Target, an integrase from an Acidobacteriota bacterium (possibly a single domain of it): MKERKSVPRKEKLSKELLRLKKKTSWSWERVCHEFHRVMGHEGPSDTTLFRYAKGKGKRPNVVIERYVREAIRKITVELSEKQKRKA

Starting design, a 69-residue minibinder: SPEGEPMTLEEVENAIRQVRAEIRSDRRRLARAPRGRVAARRSLRNQLAFLRSALADLLRQRRRLRRAQ

A model of the two together, with the target as the first chain:
Amino acid sequence: MKERKSVPRKEKLSKELLRLKKKTSWSWERVCHEFHRVMGHEGPSDTTLFRYAKGKGKRPNVVIERYVREAIRKITVELSEKQKRKA
Amino acid sequence: SPEGEPMTLEEVENAIRQVRAEIRSDRRRLARAPRGRVAARRSLRNQLAFLRSALADLLRQRRRLRRAQ
Repeated sequence: MKERKSVPRKEKLSKELLRLKKKTSWSWERVCHEFHRVMGHEGPSDTTLFRYAKGKGKRPNVVIERYVREAIRKITVELSEKQKRKA
Repeated sequence: SPEGEPMTLEEVENAIRQVRAEIRSDRRRLARAPRGRVAARRSLRNQLAFLRSALADLLRQRRRLRRAQ
């Protein structure tokens, strides 16, 4: 019951999505495609990602939220590894 | 990363309700989408496939949690 105390704060999903989009300069269609690639299966549509990035008060369901956060994590690791190689 | 944190039975049941509601909403959107909007309809079908698969996983989780009680 108290598992949430160990990880109390998460950044809003809208902020994570916007940061990724700004860092990569990808279209939402490309973001959606890259998410499917790193996750290995279908996920939220680009329209859904756009709506969540706008943060219009709608909270994503936990399934979409977990998918998106994991996809961003995997892409961030890939980008970080790419950057290390260029050093 | 805490994304894989175990969910409580209450959280799983809430997730099932939310996913079912989203499936119903997406099905209505697909039924109303113009047939000429091929890419938009495909994207919506792909999202439905994702949600249906996630629902199956949630139902398995609920069964396991109920047995553990």

The site on the target comprises helical residues M39, D46, T48, R51, V62 to I64, R66, Y67 and E70, along with loop residues H41 to S45, P60 and N61. The binder meets it with an N-terminal loop and two helices. All structures and effects described here come from computation, not from experiment.

## Variant 1: A15I

A15I is a probable impairment to predicted binding. In the binder's first helix, A15 only grazes target V62, whereas isoleucine packs against it. Meanwhile, binder M7 loses its packing on target R66. The branched side chain may gain its hydrophobic contact at the cost of displacing the N-terminal loop.

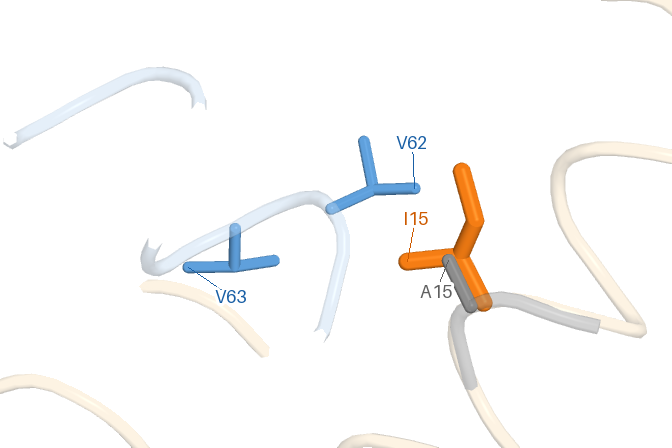
A15I beside target V62 and V63, with the old side chain in gray, the new one in orange and target residues in blue. Dashes in these pictures mark polar contacts in a single prediction; the discussion ignores those that don't recur across predictions.

## Variant 2: E5K

For this binder, E5K is predicted to be binding-neutral. Loop residue E5 makes a backbone hydrogen bond to target R66, while lysine keeps only a faint contact. Since the design tolerates both that loss and a charge reversal, this position seems to contribute little. E5 stays.

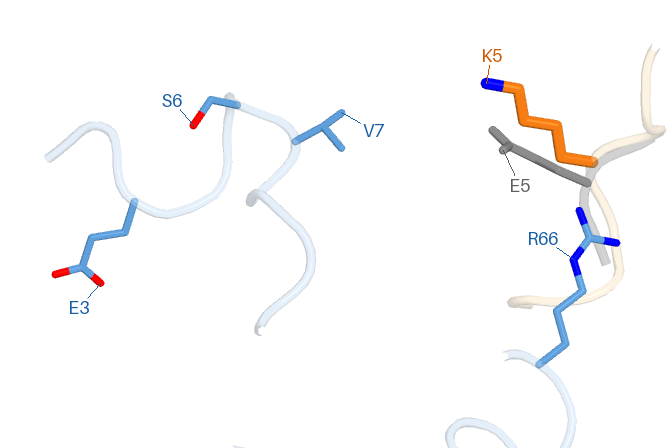
E5K with target residues E3, S6, V7 and R66.

## Variant 3: A54W

The change is A54W, and the computed verdict is strongly destabilizing for binding. A54, in the binder's second helix, packs against target V63. With tryptophan, no reliable bound arrangement emerges. The likely reason is that a space suited to a methyl group cannot hold an indole ring.

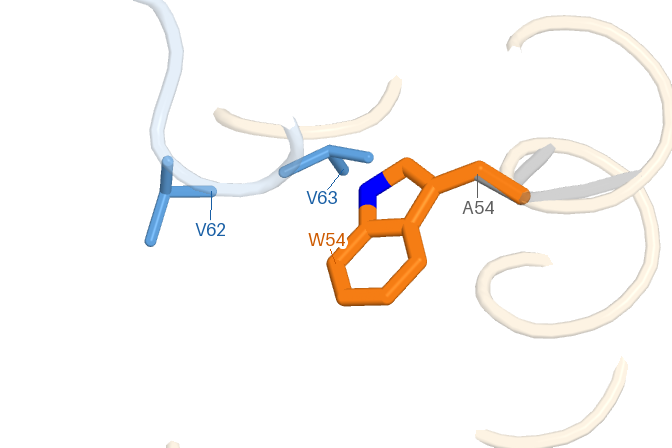
A54W near target V62 and V63, with the variant laid onto the earlier design's pose.

## Variant 4: M7Y

Carrying M7Y, the modelled complex appears less stable than with the best design so far. Methionine in the binder's loop lies against target R66, and so does tyrosine. The contacts leave the decline unexplained, though a flexible chain may fit alongside the arginine better than a rigid ring.

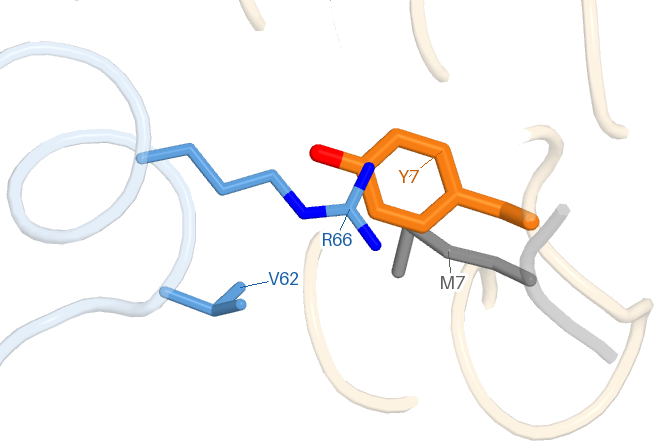
M7Y with target V62 and R66.

## Variant 5: S43K

S43K is a probable setback for predicted binding. The serine, in the second helix, lightly brushes target S45 and D46. Lysine forms salt bridges with target E29 and D46, and binder M7 adds packing on target V62. These gains do not account for the result. Possibly the cost of desolvating and immobilizing a long charged side chain exceeds what the salt bridges return.

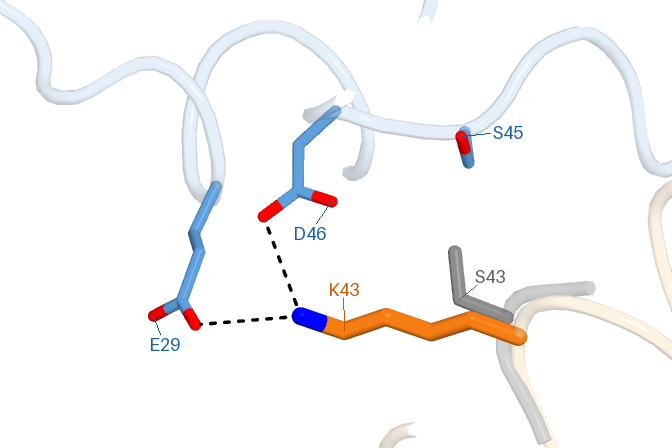
S43K with target E29, S45 and D46.

## Variant 6: Q47L

Q47L is expected to hinder binding severely. From the second helix, Q47 packs on target P44 and hydrogen-bonds to the backbone of S45 and to the side chains of S45 and T48. Leucine has no polar group to make these bonds and hardly reaches P44. A new hydrogen bond from binder Q18 to the backbone of target V62 does not compensate, which suggests that the glutamine's amide is an important anchor.

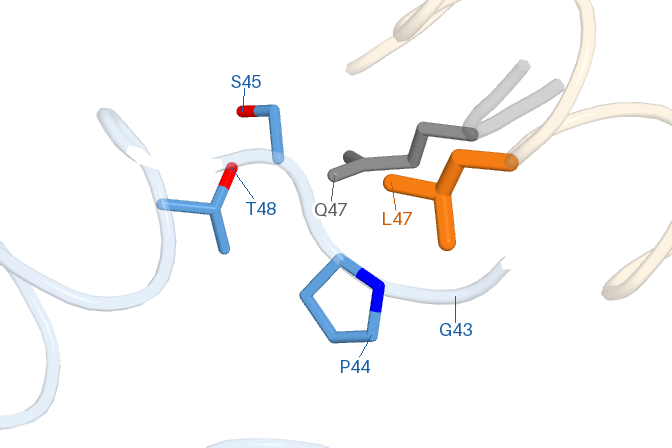
Q47L with target G43, P44, S45 and T48.

## Variant 7: A54L

For A54L, the computed verdict is strongly destabilizing for binding. The alanine's contact with target V63 gives way to a complex that cannot be modelled with confidence, as with tryptophan. Leucine is hydrophobic and favors helices, so size is the probable problem: the second helix seems to pass too close to V63 to admit it.

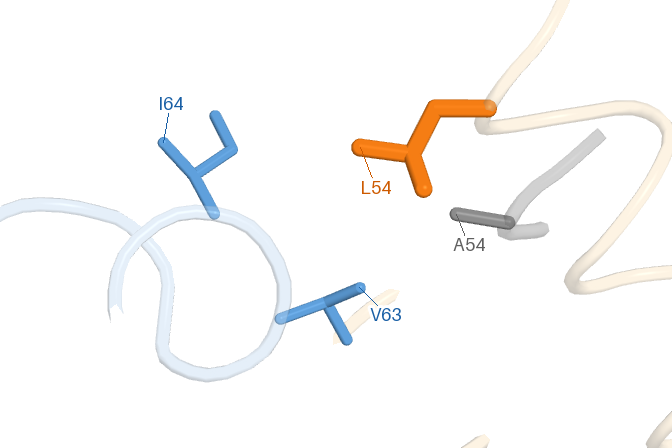
A54L with target V63 and I64.

## Variant 8: M7F

With M7F, the predicted complex appears less stable than with the best design so far. Phenylalanine keeps the methionine's packing on target R66 and adds V62, so lost contacts are not the explanation. Both aromatics fall short here, which points toward the ring's shape or rigidity more than tyrosine's hydroxyl.

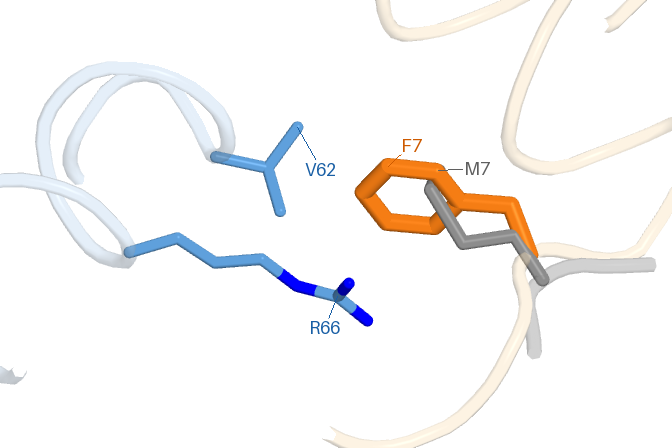
M7F with target V62 and R66.

## Variant 9: E5K and L51P

Together, E5K and L51P are a probable major impairment in the prediction. Beforehand, E5 has its backbone bond to target R66, and L51, in the second helix, sits at the edge of target N61 and I64. Afterward, the binder has no dependable placement. E5K alone is neutral, so suspicion falls on proline, which lacks a backbone NH and could distort the helix carrying Q47 and F50.

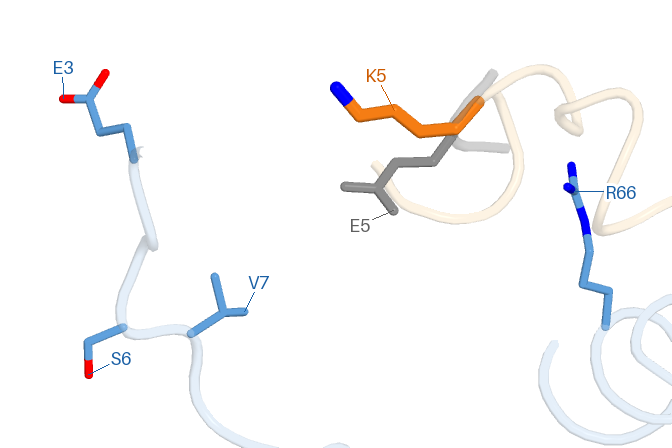
E5K, one of the two substitutions, with target E3, S6, V7 and R66.

## Variant 10: F50N

For this binder, F50N is predicted to hinder binding. From the second helix, F50 lies against the target loop from H41 to P44 and against V63, I64 and Y67. With asparagine the binder settles in a different pose, where N50 packs on target R51 and hydrogen-bonds to the backbone of K56. A small polar group apparently cannot replace the broad nonpolar face that holds the original arrangement.

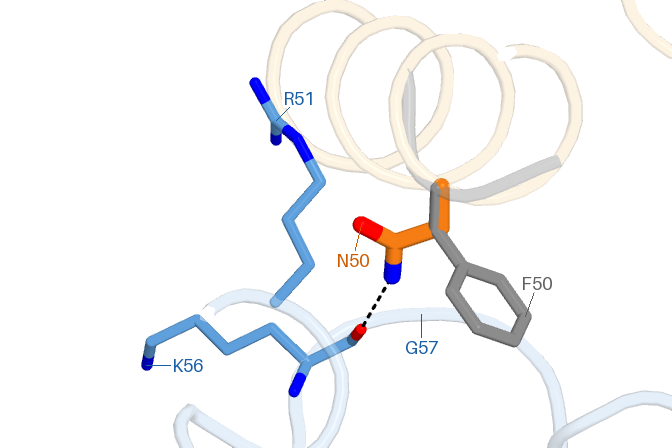
F50N with target R51, K56 and G57, the old binder laid onto the new pose.

## Variant 11: S1R and R29Y

The changes are S1R and R29Y, and the computed verdict is neutral for binding. Neither serine nor arginine at the binder's N-terminus makes lasting contact with the target. In the first helix, R29 sits near the like-charged target R51, while tyrosine finds no stable partner. Binder M7 also picks up target V62. Removing the apparent repulsion brings no net benefit in this pair, and neither substitution is kept.

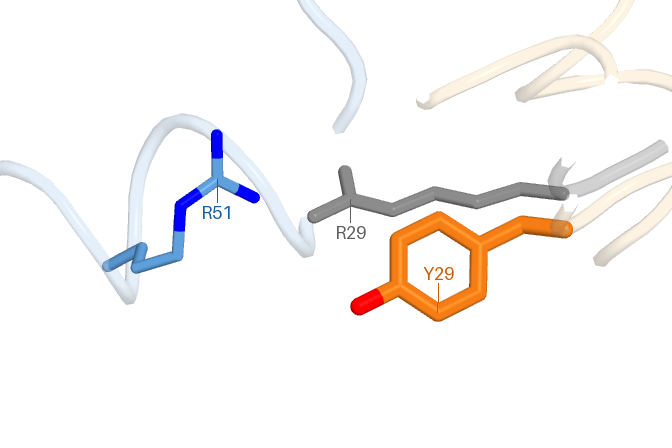
R29Y, one of the two substitutions, with target R51.

## Variant 12: L51W

Carrying L51W, the modelled complex appears less stable than with the best design so far. Leucine only skims target N61 and I64, whereas tryptophan packs on both and on V63. The wider contact does not explain the decline. The ring may crowd the helix against the target, which would make this another position, like 54, that needs an intact helix and limited bulk.

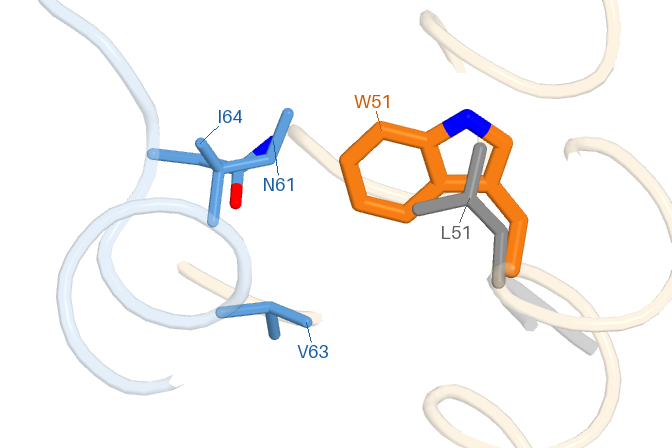
L51W with target N61, V63 and I64.

## Variant 13: E22P and N46D

E22P with N46D is a probable severe impairment to predicted binding. E22, in the first helix, hydrogen-bonds to target N61, and N46, in the second, packs on target E42. The variant yields no trustworthy pose. Proline could break the first helix, and aspartate could be repelled by E42, but the two effects cannot be separated.

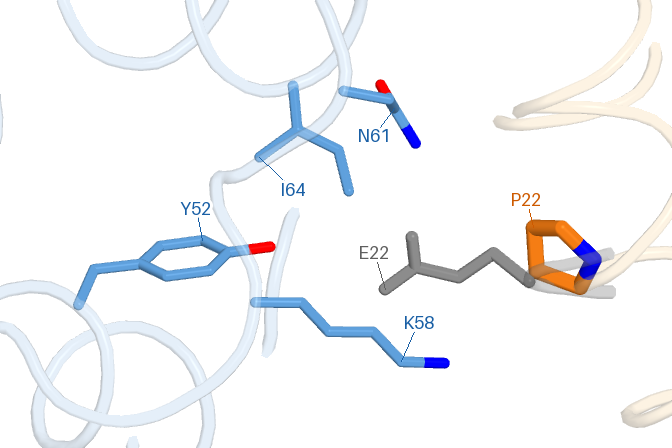
E22P, one of the two substitutions, with target Y52, K58, N61 and I64.

## Variant 14: P2L and E22K

For this binder, P2L with E22K is predicted to help binding. Loop position 2 has no persistent target contact as either proline or leucine. K22 gives up the glutamate's hydrogen bond to target N61 and only lightly touches T48, N61 and I64, while binder Q18 gains a backbone hydrogen bond to N61.

A subtle resettling of the first helix or a freer loop might be responsible, but the contacts give no clear answer, and neither substitution is tested alone. Both are carried forward in what becomes the best design so far.

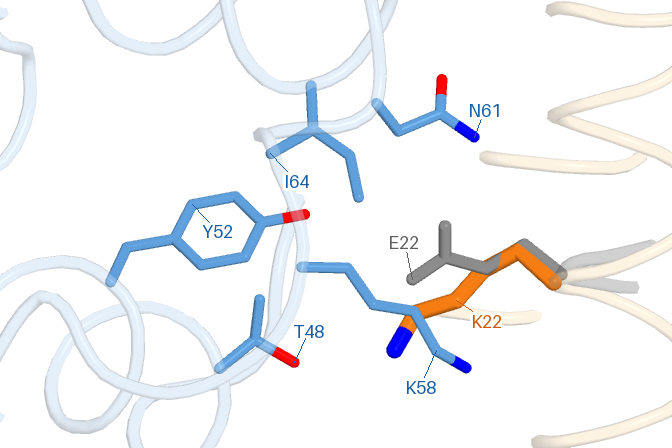
E22K, one of the two substitutions, with target T48, Y52, K58, N61 and I64.

## Variant 15: N46Q

For N46Q, the computed verdict is neutral for binding. Asparagine packs on target E42, and glutamine, one methylene longer, also reaches target H36. Either uncharged amide seems to suit this spot, with the added reach making no evident difference. N46 stays.

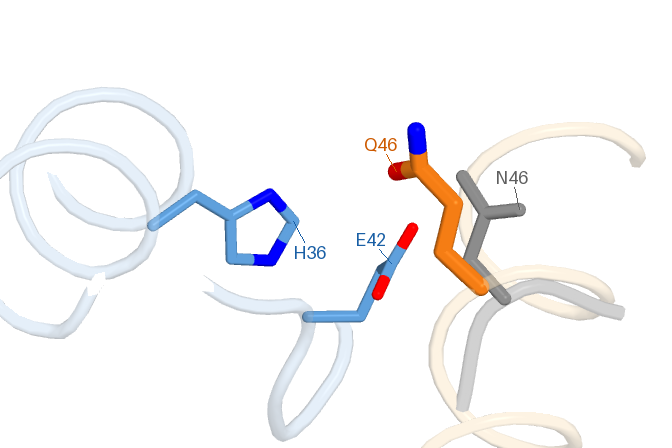
N46Q with target H36 and E42.

## Variant 16: S43D

With S43D, the predicted complex appears far less stable than with the best design so far. Serine makes only slight contact with target S45 and D46, but aspartate puts a negative charge next to D46. The backbone bond from binder Q18 to target N61 also disappears. Repulsion plausibly adds to the damage, yet lysine fares poorly too, so this position may prefer a small, uncharged residue.

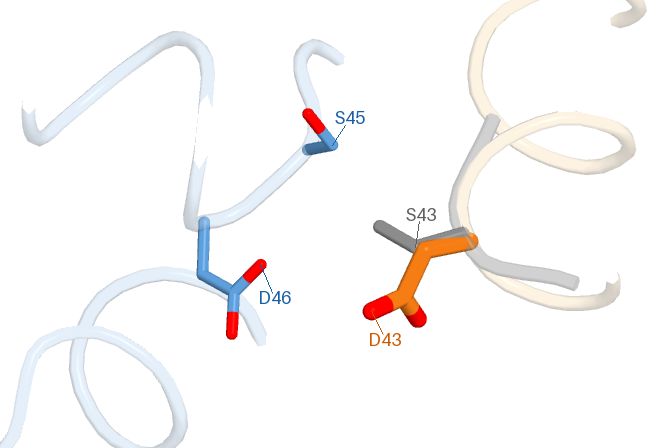
S43D with target S45 and D46.

## Variant 17: D26F and N46Q

D26F with N46Q is a probable large impairment in the prediction. Position 26, in the first helix, has no regular target contact before or after. The binder nevertheless shifts pose, and residue 46 moves from target E42 to G40. Because N46Q alone is neutral, D26F or its combination with N46Q is implicated. The contacts do not show why, though the aspartate might support the binder's own fold among its many arginines.

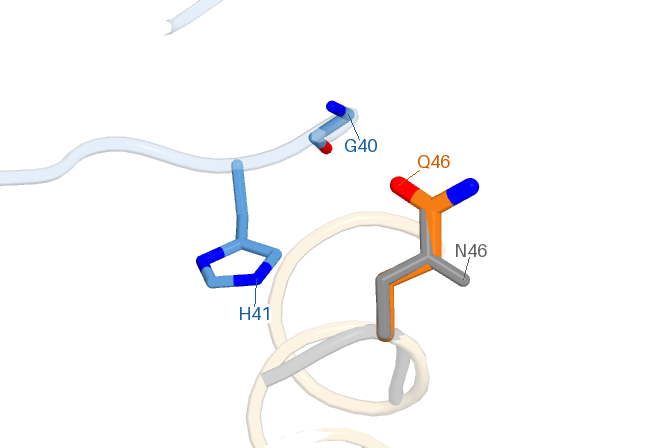
N46Q, one of the two substitutions, with target G40 and H41, the old binder laid onto the new pose.

## Variant 18: E3Y

For this binder, E3Y is expected to help binding. Loop residue E3 offers only a backbone hydrogen bond to target R66. Tyrosine keeps that bond, packs on target M39, R66 and Y67, and hydrogen-bonds to H41. Elsewhere, binder Q18 gains packing on target V62, while A54 loses its packing on V63. The benefit probably comes from a ring that covers nonpolar surface while its hydroxyl finds a polar partner. The substitution is kept.

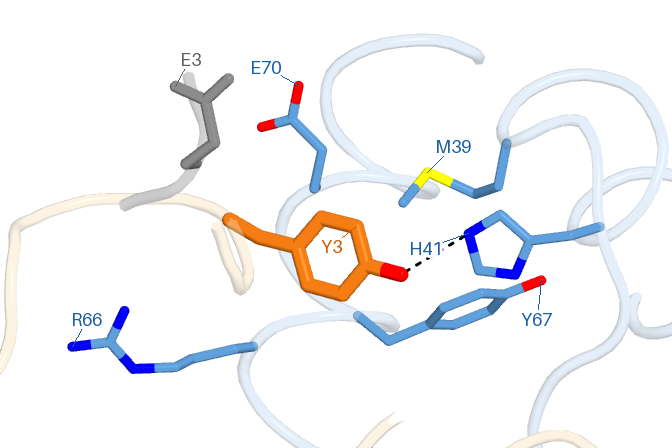
E3Y with target M39, H41, R66, Y67 and E70.

## The final design

The best design overall carries P2L, E3Y and E22K: SLYGEPMTLEEVENAIRQVRAKIRSDRRRLARAPRGRVAARRSLRNQLAFLRSALADLLRQRRRLRRAQ

It is predicted to bind better than the starting design, and its interface is modelled with confidence. In this model, binder L2 joins Y3 and E5 in making backbone hydrogen bonds to target R66, and L51 packs on target I64. Binder K22 and R29 both lie near the like-charged target R51.

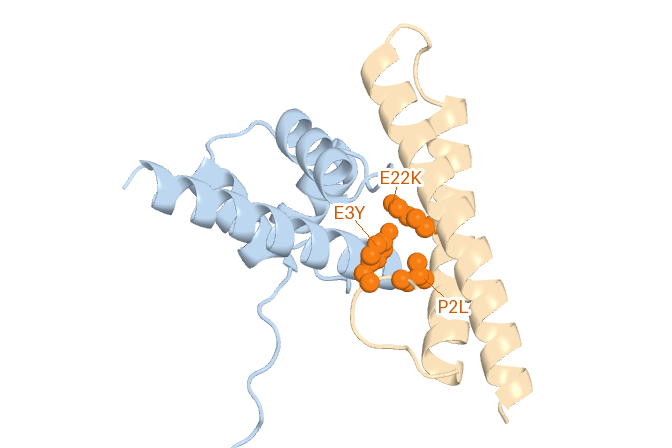
The whole final complex, with the target in pale blue, the binder in pale orange and side chains that differ from the start as orange spheres.

## What this target wants

The predictions favor two anchors on the binder's second helix: a large aromatic, F50, against the target's H41 to P44 loop, V63 and Y67, and a hydrogen-bonding amide, Q47, at target S45 and T48. Around them, they favor alanine at 54, leucine at 51, a small uncharged residue at 43 and a neutral amide at 46.

In the N-terminal loop, they favor tyrosine at 3, reaching target M39, H41, R66 and Y67, and flexible methionine at 7 against R66. On the first helix, Q18 and V19 cover target N61 to V63, and alanine is preferred to isoleucine at 15. L2 and K22 are supported only as a pair.

The computed outcomes argue against added bulk at binder positions 15, 51 and 54, aromatics at 7, and either charge at 43, especially an acid beside target D46. Helical prolines and replacement of D26 also look risky, although they are tested only in combinations. Extra contacts or salt bridges do not by themselves bring better predicted binding; the one single substitution that helps extends the interface from the loop while keeping its existing backbone bond.